# Mutating a minibinder against a possible outer membrane protein of Glaesserella parasuis

The target, which may be a single domain of this protein: MPTYIHFKKSDEYYSIISKINIPLYNIVFNTGGKIQGKQFNMLNYQDIRNGKTYAKAEVKGTVIQYGKVVEPLKQEILTLPTFDLFSIAFQLSYYGVLPYNFQTTNGKKTLST

The starting binder, 63 residues long: MKLLTQTIRIEFEDDDGGDTYEVEYDFKKGKVKVNDGKNSRAKRLAKAAKFIFELYKEIIDDI

The two are predicted to dock like this:
Amino acid sequence: MPTYIHFKKSDEYYSIISKINIPLYNIVFNTGGKIQGKQFNMLNYQDIRNGKTYAKAEVKGTVIQYGKVVEPLKQEILTLPTFDLFSIAFQLSYYGVLPYNFQTTNGKKTLST
Amino acid sequence: MKLLTQTIRIEFEDDDGGDTYEVEYDFKKGKVKVNDGKNSRAKRLAKAAKFIFELYKEIIDDI
């Protein structure tokens, strides 16, 4: 099954679309954020299953809001650089480093290092 | 569905234009291969791609 990832960087912003097609099951990951210095800072992330958002994470100001869409979204104060897994991969591809402390998210959970 | 190897086609679009890489992952051996990627970005992407493939495998195995 071919998997497709499109990375786009323009000015200070980046976006990543990843698509997985398996029989009768479509998964799309959609990430966008801002580049500051040598760091990709995620602002939005969606896990889309069969055309419907399954989970998401959004950064607004100093907070991150996230969770499965069938549940009330969680909200936490954003105190560290935050990455989804695709932002991590391209951070490493472009800059070869990660911040010493950071948070990760898969849309369902957000974890600090 | 059975995954022995998986190819990811990665397209980059940035201020210098577009590049395309093919990254292949062998789930049995846990190895990543990048076709025609010699620059430092492609090499670092190959190392990082393993985490993406393992995530994909986990999702597919779960549902």

The binder grips the site in two ways. Its first strand pairs, backbone to backbone, with the target strand running from Thr3 to Lys9. Its helix lies against a largely hydrophobic surface that includes the target's Leu85, Phe86 and Ala89, with Ser93 and Tyr94 at one end and Ile20, Tyr25 and Phe29 toward the other.

All structures and binding effects here are computed, and none has been tested by experiment. Every replacement is in the binder, and each mutant is compared with the parent sequence, meaning the best design up to that point.

## Glu11→Trp

Glu11 sits in the pairing strand, with its side chain packed against and hydrogen-bonded to the target's Tyr4 and His6. What tryptophan does here, basically, is leave predicted binding as it was, so the parent stays.

Trp11 keeps the backbone pairing with the target's Ile5 and Phe7 and still rests on His6, but both side-chain hydrogen bonds go. They may be worth little, or the large ring may make up for them.

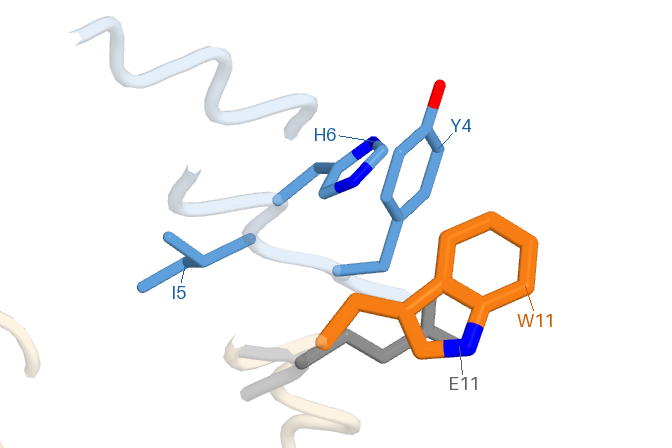
Glu11→Trp beside the target's Tyr4, Ile5 and His6, with the old side chain gray, the new one orange and target residues blue. Dashes in these pictures mark polar contacts in a single prediction; the text follows the consensus of the predictions, so the two can differ.

## Arg44→Gln

From the binder's helix, Arg44 hydrogen-bonds to the target backbone at Leu92, Ser93 and Tyr94 and leans on Ser93. The glutamine mutant's predicted affinity stays about level with the parent's, and it is not kept.

The shorter side chain retains only the packing on Ser93. Arginine's hydrogen bonds probably add little over those that water would supply.

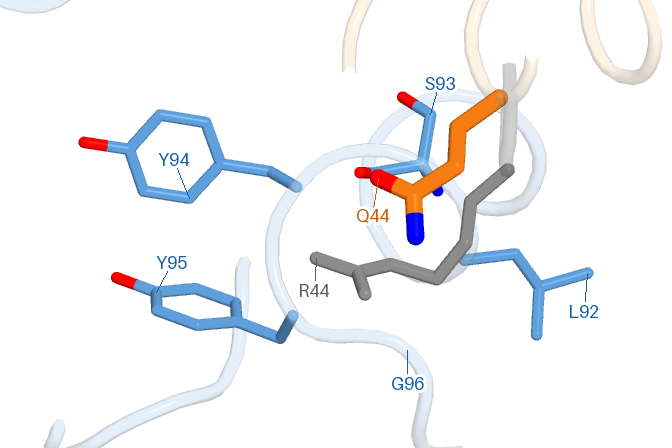
Arg44→Gln next to target residues Leu92 through Gly96.

## Met1→Phe, Thr7→Ile, Ile10→Leu and Arg41→Ser

Met1 rests on the target's Ile22, Thr7 grazes its Met1 and Thr3, and Ile10 packs against its Ile5 and Phe90. Arg41 both contacts and hydrogen-bonds to the target's Ser93 and Tyr94. From what the model says, this set likely diminishes binding, and it is dropped.

The mutant has no reliable docked arrangement to inspect. Two β-branched strand residues change and a long polar side chain is cut back, but the blame cannot be assigned.

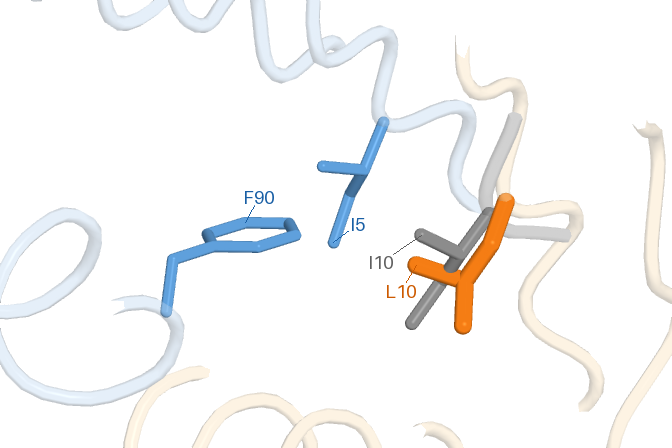
Ile10→Leu with the target's Ile5 and Phe90.

## Glu11→Lys

This returns to the glutamate that hydrogen-bonds to the target's Tyr4 and His6. With lysine, predicted affinity improves, and the mutant becomes the parent sequence.

Lys11 makes the same contacts tryptophan did: backbone pairing and packing on His6. Elsewhere, the binder's Leu4, Thr5 and Arg9 pick up the target's Pro23, Met1 backbone and Tyr4, respectively, while Gln6, Arg44 and Tyr56 each lose a hydrogen bond. Since tryptophan also removed the acid without benefit, lysine's charge or flexibility may matter, though its own contacts do not explain the gain.

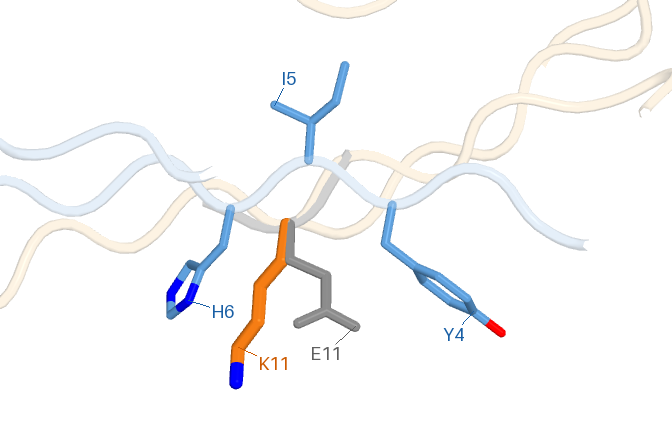
Glu11→Lys alongside the target's Tyr4, Ile5 and His6.

## Lys2→His, Phe12→Lys, Asp14→Gln and Phe51→Tyr

Lys2 only brushes the target's Ile22. Phe12 nestles among the target's Phe7, Phe90 and Tyr94, Asp14 forms a salt bridge with its Lys9, and Phe51 covers its Ile88 and Ala89. With these replacements, modeled binding appears greatly diminished, so the parent stands.

No trustworthy complex emerges. I suspect the charge placed in an aromatic cluster at position 12, although the salt bridge is removed at the same time and neither change is tested alone.

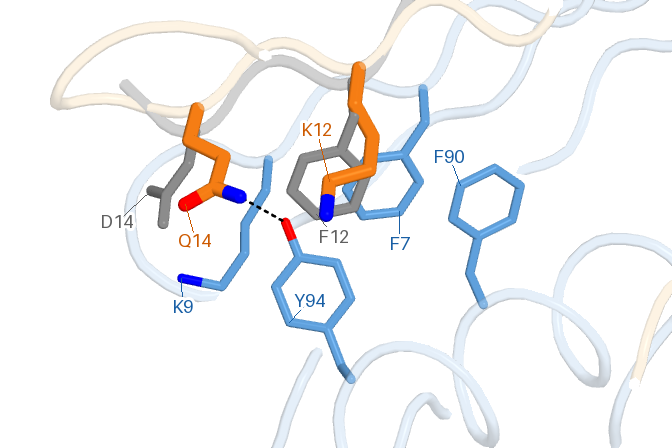
Phe12→Lys and Asp14→Gln with the target's Phe7, Lys9, Phe90 and Tyr94.

## Arg9→Ile, Ile10→Asn, Phe51→Met and Ile59→Val

Arg9 pairs with the target strand and lies on its Tyr4, while Ile10 meets the target's Ile5 and Phe90. On the helix, Phe51 contacts the target's Ile88 and Ala89, and Ile59 its Phe29. The prediction for this combination is strongly unfavorable, and it is set aside.

Again the model cannot place the binder with confidence. Asparagine puts a polar amide against hydrophobic partners and both helix replacements shrink side chains, so several losses may add up.

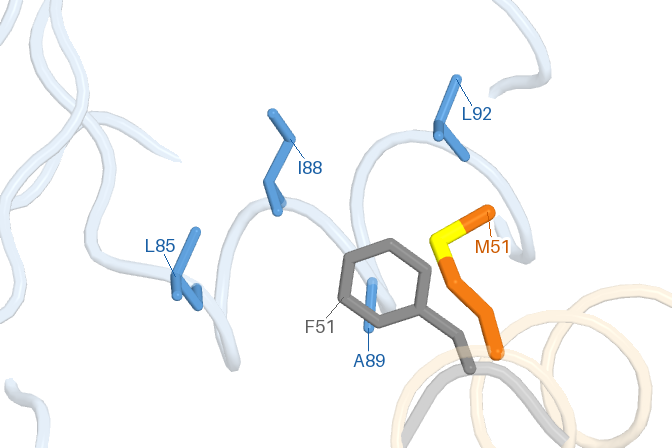
Phe51→Met, with the mutant laid onto the earlier design's pose, near the target's Leu85, Ile88, Ala89 and Leu92.

## Tyr56→Asn

Tyr56 projects from the helix onto the target's Thr3, Ile20 and Phe86. What asparagine does is boost predicted binding by a wide margin, and this mutant becomes the parent.

Asn56 still touches Ile20 and now hydrogen-bonds to Thr3. Along the helix, Lys47 reaches the target's Ser93, Ala48 meets its Phe90, and Asp62 forms a salt bridge with its Lys108. A plausible reading is that the bulky ring propped the helix up, whereas a small amide lets it settle and offers Thr3 a polar partner.

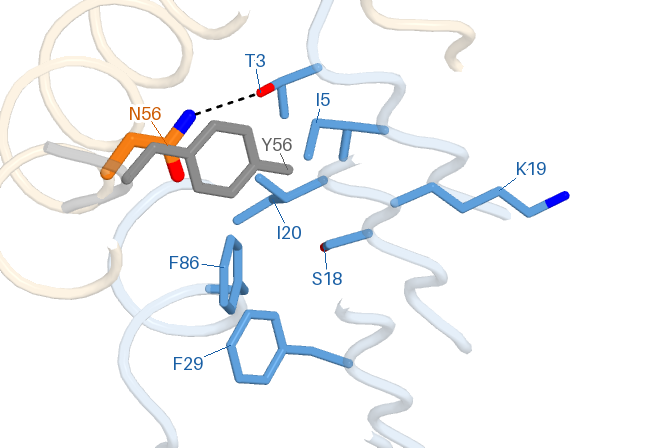
Tyr56→Asn among target residues including Thr3, Ile20 and Phe86.

## Ile10→Leu, Glu22→Lys, Phe51→Tyr and Ile63→Leu

Ile10 packs on the target's Ile5 and Phe90, Phe51 on its Leu85, Ile88 and Ala89, and Ile63 on its Tyr25 and Ile27. Glu22 has no lasting contact. This mutant's computed affinity sinks far below the parent's, and it is discarded.

Leu63 keeps both partners and Lys22 stays clear of the target. However, Leu10 loses Phe90, Tyr51 trades Leu85 and Ile88 for Leu92, and Asp14's salt bridge to the target's Lys9 breaks. Even conservative swaps seem able to upset the fit, though their separate costs are unknown.

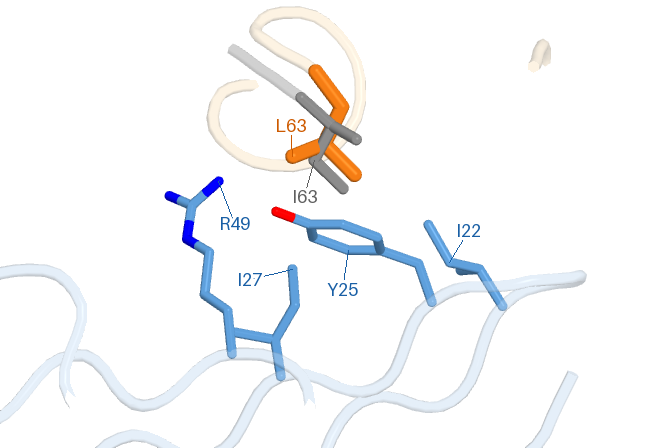
Ile63→Leu with the target's Ile22, Tyr25, Ile27 and Arg49.

## Thr7→Ile

Thr7, early in the pairing strand, rests on the target's Pro2 and makes a backbone hydrogen bond to its Thr3. According to the model, isoleucine likely weakens binding a great deal, so threonine stays.

Ile7 preserves both contacts, so the local picture explains little. Elsewhere, Ile8 and Asn56 both lose their hold on the target's Thr3, and Lys47 leaves its Ser93. The larger nonpolar side chain may shift how the binder sits.

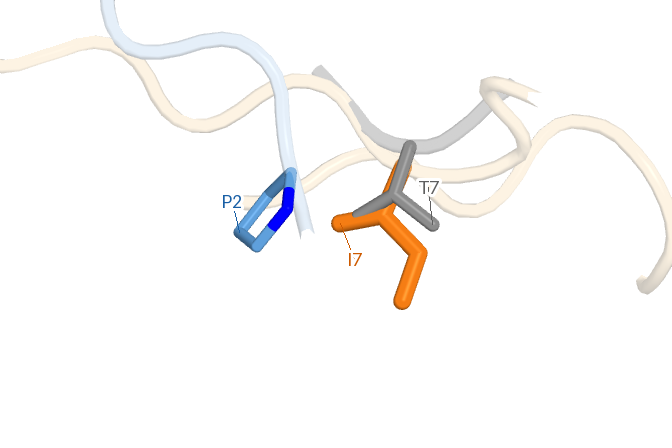
Thr7→Ile against the target's Pro2.

## Leu4→Arg, Ile8→Phe, Lys11→Leu and Leu55→Phe

Leu4 contacts the target's Pro23, Ile8 its Thr3, Lys11 its His6, and Leu55 its Leu85 and Phe86. Predicted affinity worsens sharply, and none of these is carried forward.

Arg4 makes no persistent contact and Leu11 behaves much like lysine. Phe8 adds the target's Ile5 and Phe55 adds its Phe29, but Asp14 and Asp15 lose their bonds to its Lys9. Extra bulk may pull the strand's far end out of place; in any case, added hydrophobic contact does not ensure a better prediction.

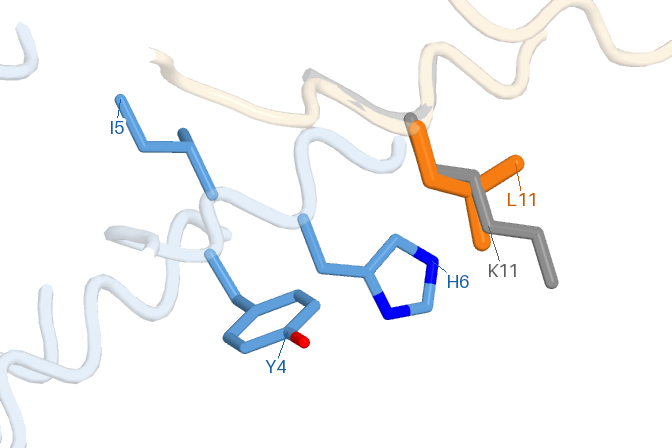
Lys11→Leu beside the target's Tyr4, Ile5 and His6.

## Asp16→Lys

In the loop after the pairing strand, Asp16 touches the target's Ser10 and hydrogen-bonds to the backbone of its Asp11, despite the two negative charges lying close. With lysine here, binding appears much weaker in the model, and the parent is retained.

One might expect a new salt bridge, but Lys16 finds no stable partner. Asp14 and Asp15 also let go of the target's Lys9. Aspartate's backbone hydrogen bond probably anchors this loop and outweighs the repulsion.

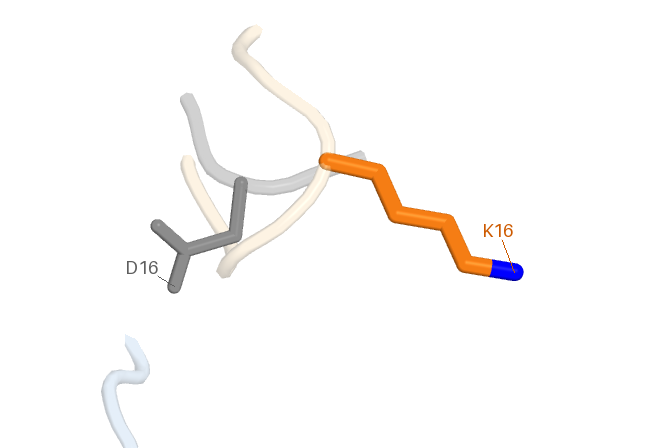
Asp16→Lys, with the old binder laid onto the new pose and no target residue near enough to be drawn.

## Leu4→Val, Asp14→Ser, Ile59→Trp and Asp62→Asn

Leu4 rests on the target's Pro23 and Ile59 on its Phe29. Asp14 and Asp62 form salt bridges with the target's Lys9 and Lys108, respectively. Together the replacements are predicted to be highly unfavorable, and the parent is unchanged.

Ser14 and Asn62 hardly reach their lysines, Val4 leaves Pro23, and Trp59 moves from Phe29 to the target's Leu85 and Phe86. Losing both salt bridges is a likely cost, but it cannot be separated from the altered packing.

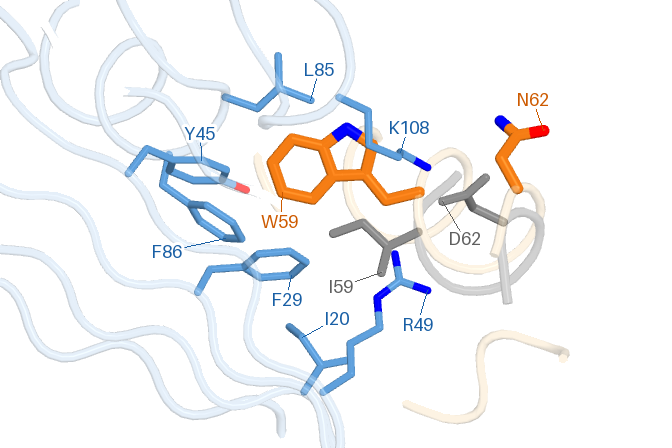
Ile59→Trp and Asp62→Asn with target residues including Phe29, Leu85, Phe86 and Lys108.

## Leu55→Ala

Leu55 lies on the target's Leu85 and Phe86. What alanine does is cut predicted binding severely, so it is not adopted.

Ala55 touches only Leu85, and the remaining interface is essentially unchanged. A lone methyl group probably leaves too much empty space against this hydrophobic surface.

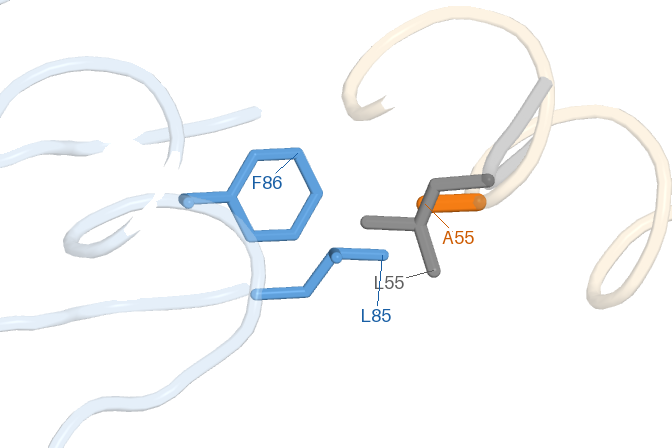
Leu55→Ala facing the target's Leu85 and Phe86.

## Met1→Phe, Gln6→Tyr, Glu24→Asp and Leu55→Ile

In the current parent, Met1, Gln6 and Glu24 have no consistent target contact, while Leu55 meets the target's Leu85 and Phe86. The mutant's predicted affinity rises above the parent's, and all four replacements are carried forward.

Phe1 grazes the target's Ile22, Tyr6 and Asp24 remain unengaged, and Phe12 gains contact with the target's Lys9. Ile55, like alanine, packs only on Leu85, so retaining hydrophobic volume may matter more than touching Phe86. These modest changes do not clearly explain the gain or single out a replacement.

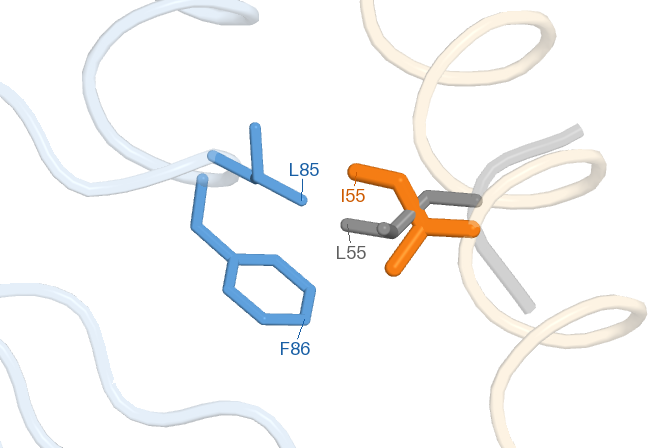
Leu55→Ile facing the target's Leu85 and Phe86.

## Phe12→Ile, Glu13→Lys, Asp16→Glu and Asp62→Tyr

Phe12 contacts the target's Phe7, Lys9, Phe90 and Tyr94. Glu13 pairs with the target strand, hydrogen-bonds to its His6 and lies against its Lys8. Asp16 holds the backbone of the target's Asp11, and Asp62 bridges to its Lys108. The model suggests that this set greatly diminishes binding, and it is dropped.

There is no dependable pose to read. The mutant removes an aromatic anchor, puts a positive charge beside the target's Lys8 and gives up a salt bridge, any of which could contribute.

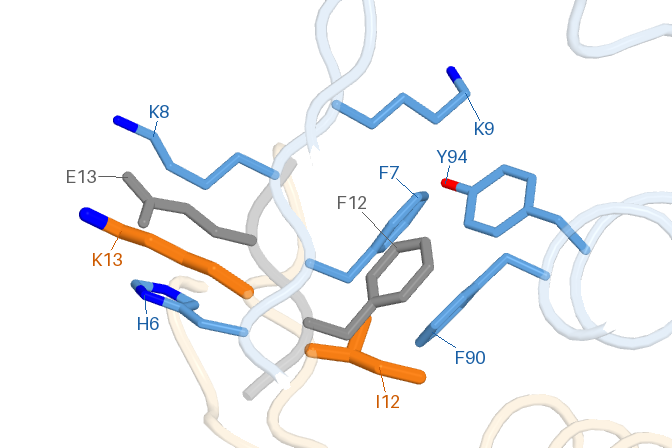
Phe12→Ile and Glu13→Lys with the target's His6 through Lys9, Phe90 and Tyr94.

## Lys47→Leu

Lys47, on the helix, no longer touches the target steadily in this parent. With leucine, computed affinity worsens substantially, so lysine stays.

Leu47 packs on the target's Ser93, and Phe51 shifts from the target's Ile88 to its Leu92. Ile55 gains the target's Phe86, while Phe12 loses its Lys9. The helix may be nudged out of position, but the contacts do not account for so large a drop.

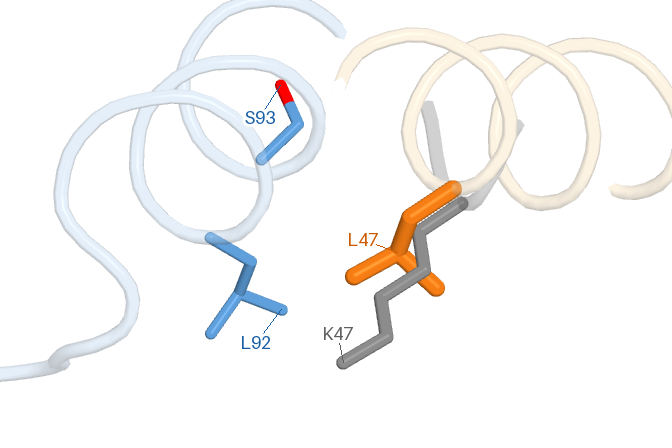
Lys47→Leu near the target's Leu92 and Ser93.

## The resulting design and what the target favors

The best design carries Met1→Phe, Gln6→Tyr, Glu11→Lys, Glu24→Asp, Leu55→Ile and Tyr56→Asn. It is predicted to bind far better than the start, with a confidently modeled interface.

Its sequence: FKLLTYTIRIKFEDDDGGDTYEVDYDFKKGKVKVNDGKNSRAKRLAKAAKFIFEINKEIIDDI

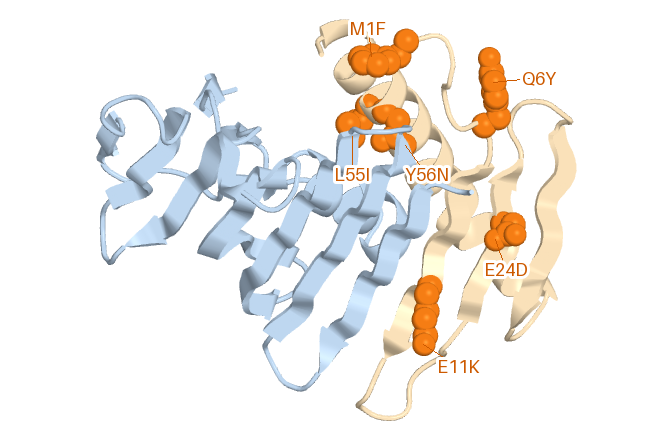
The whole final complex, with the target pale blue, the binder pale orange and side chains that differ from the start as orange spheres.

The predictions favor a binder strand paired with the target's Thr3 to Lys9, with threonine at position 7 and lysine at 11. Ile10 and Phe12 supply hydrophobic contact around the target's Phe90, although they were only ever replaced in combination. The strand should end in an acidic stretch, with Glu13, Asp14 and Asp15 engaging the target's Lys8 and Lys9, and Asp16 holding the backbone of its Asp11.

On the helix, the models favor a close hydrophobic face built from Ala48, Phe51, Ile52, a leucine-sized residue at 55, Ile59 and Ile63. Small, polar Asn56 suits the spot by the target's Thr3, and Asp62 complements its Lys108. The predictions argue against a tyrosine ring at 56, alanine at 55, a positive charge at 16, and swapping the polar residues at 7 or 47 for branched hydrophobic ones.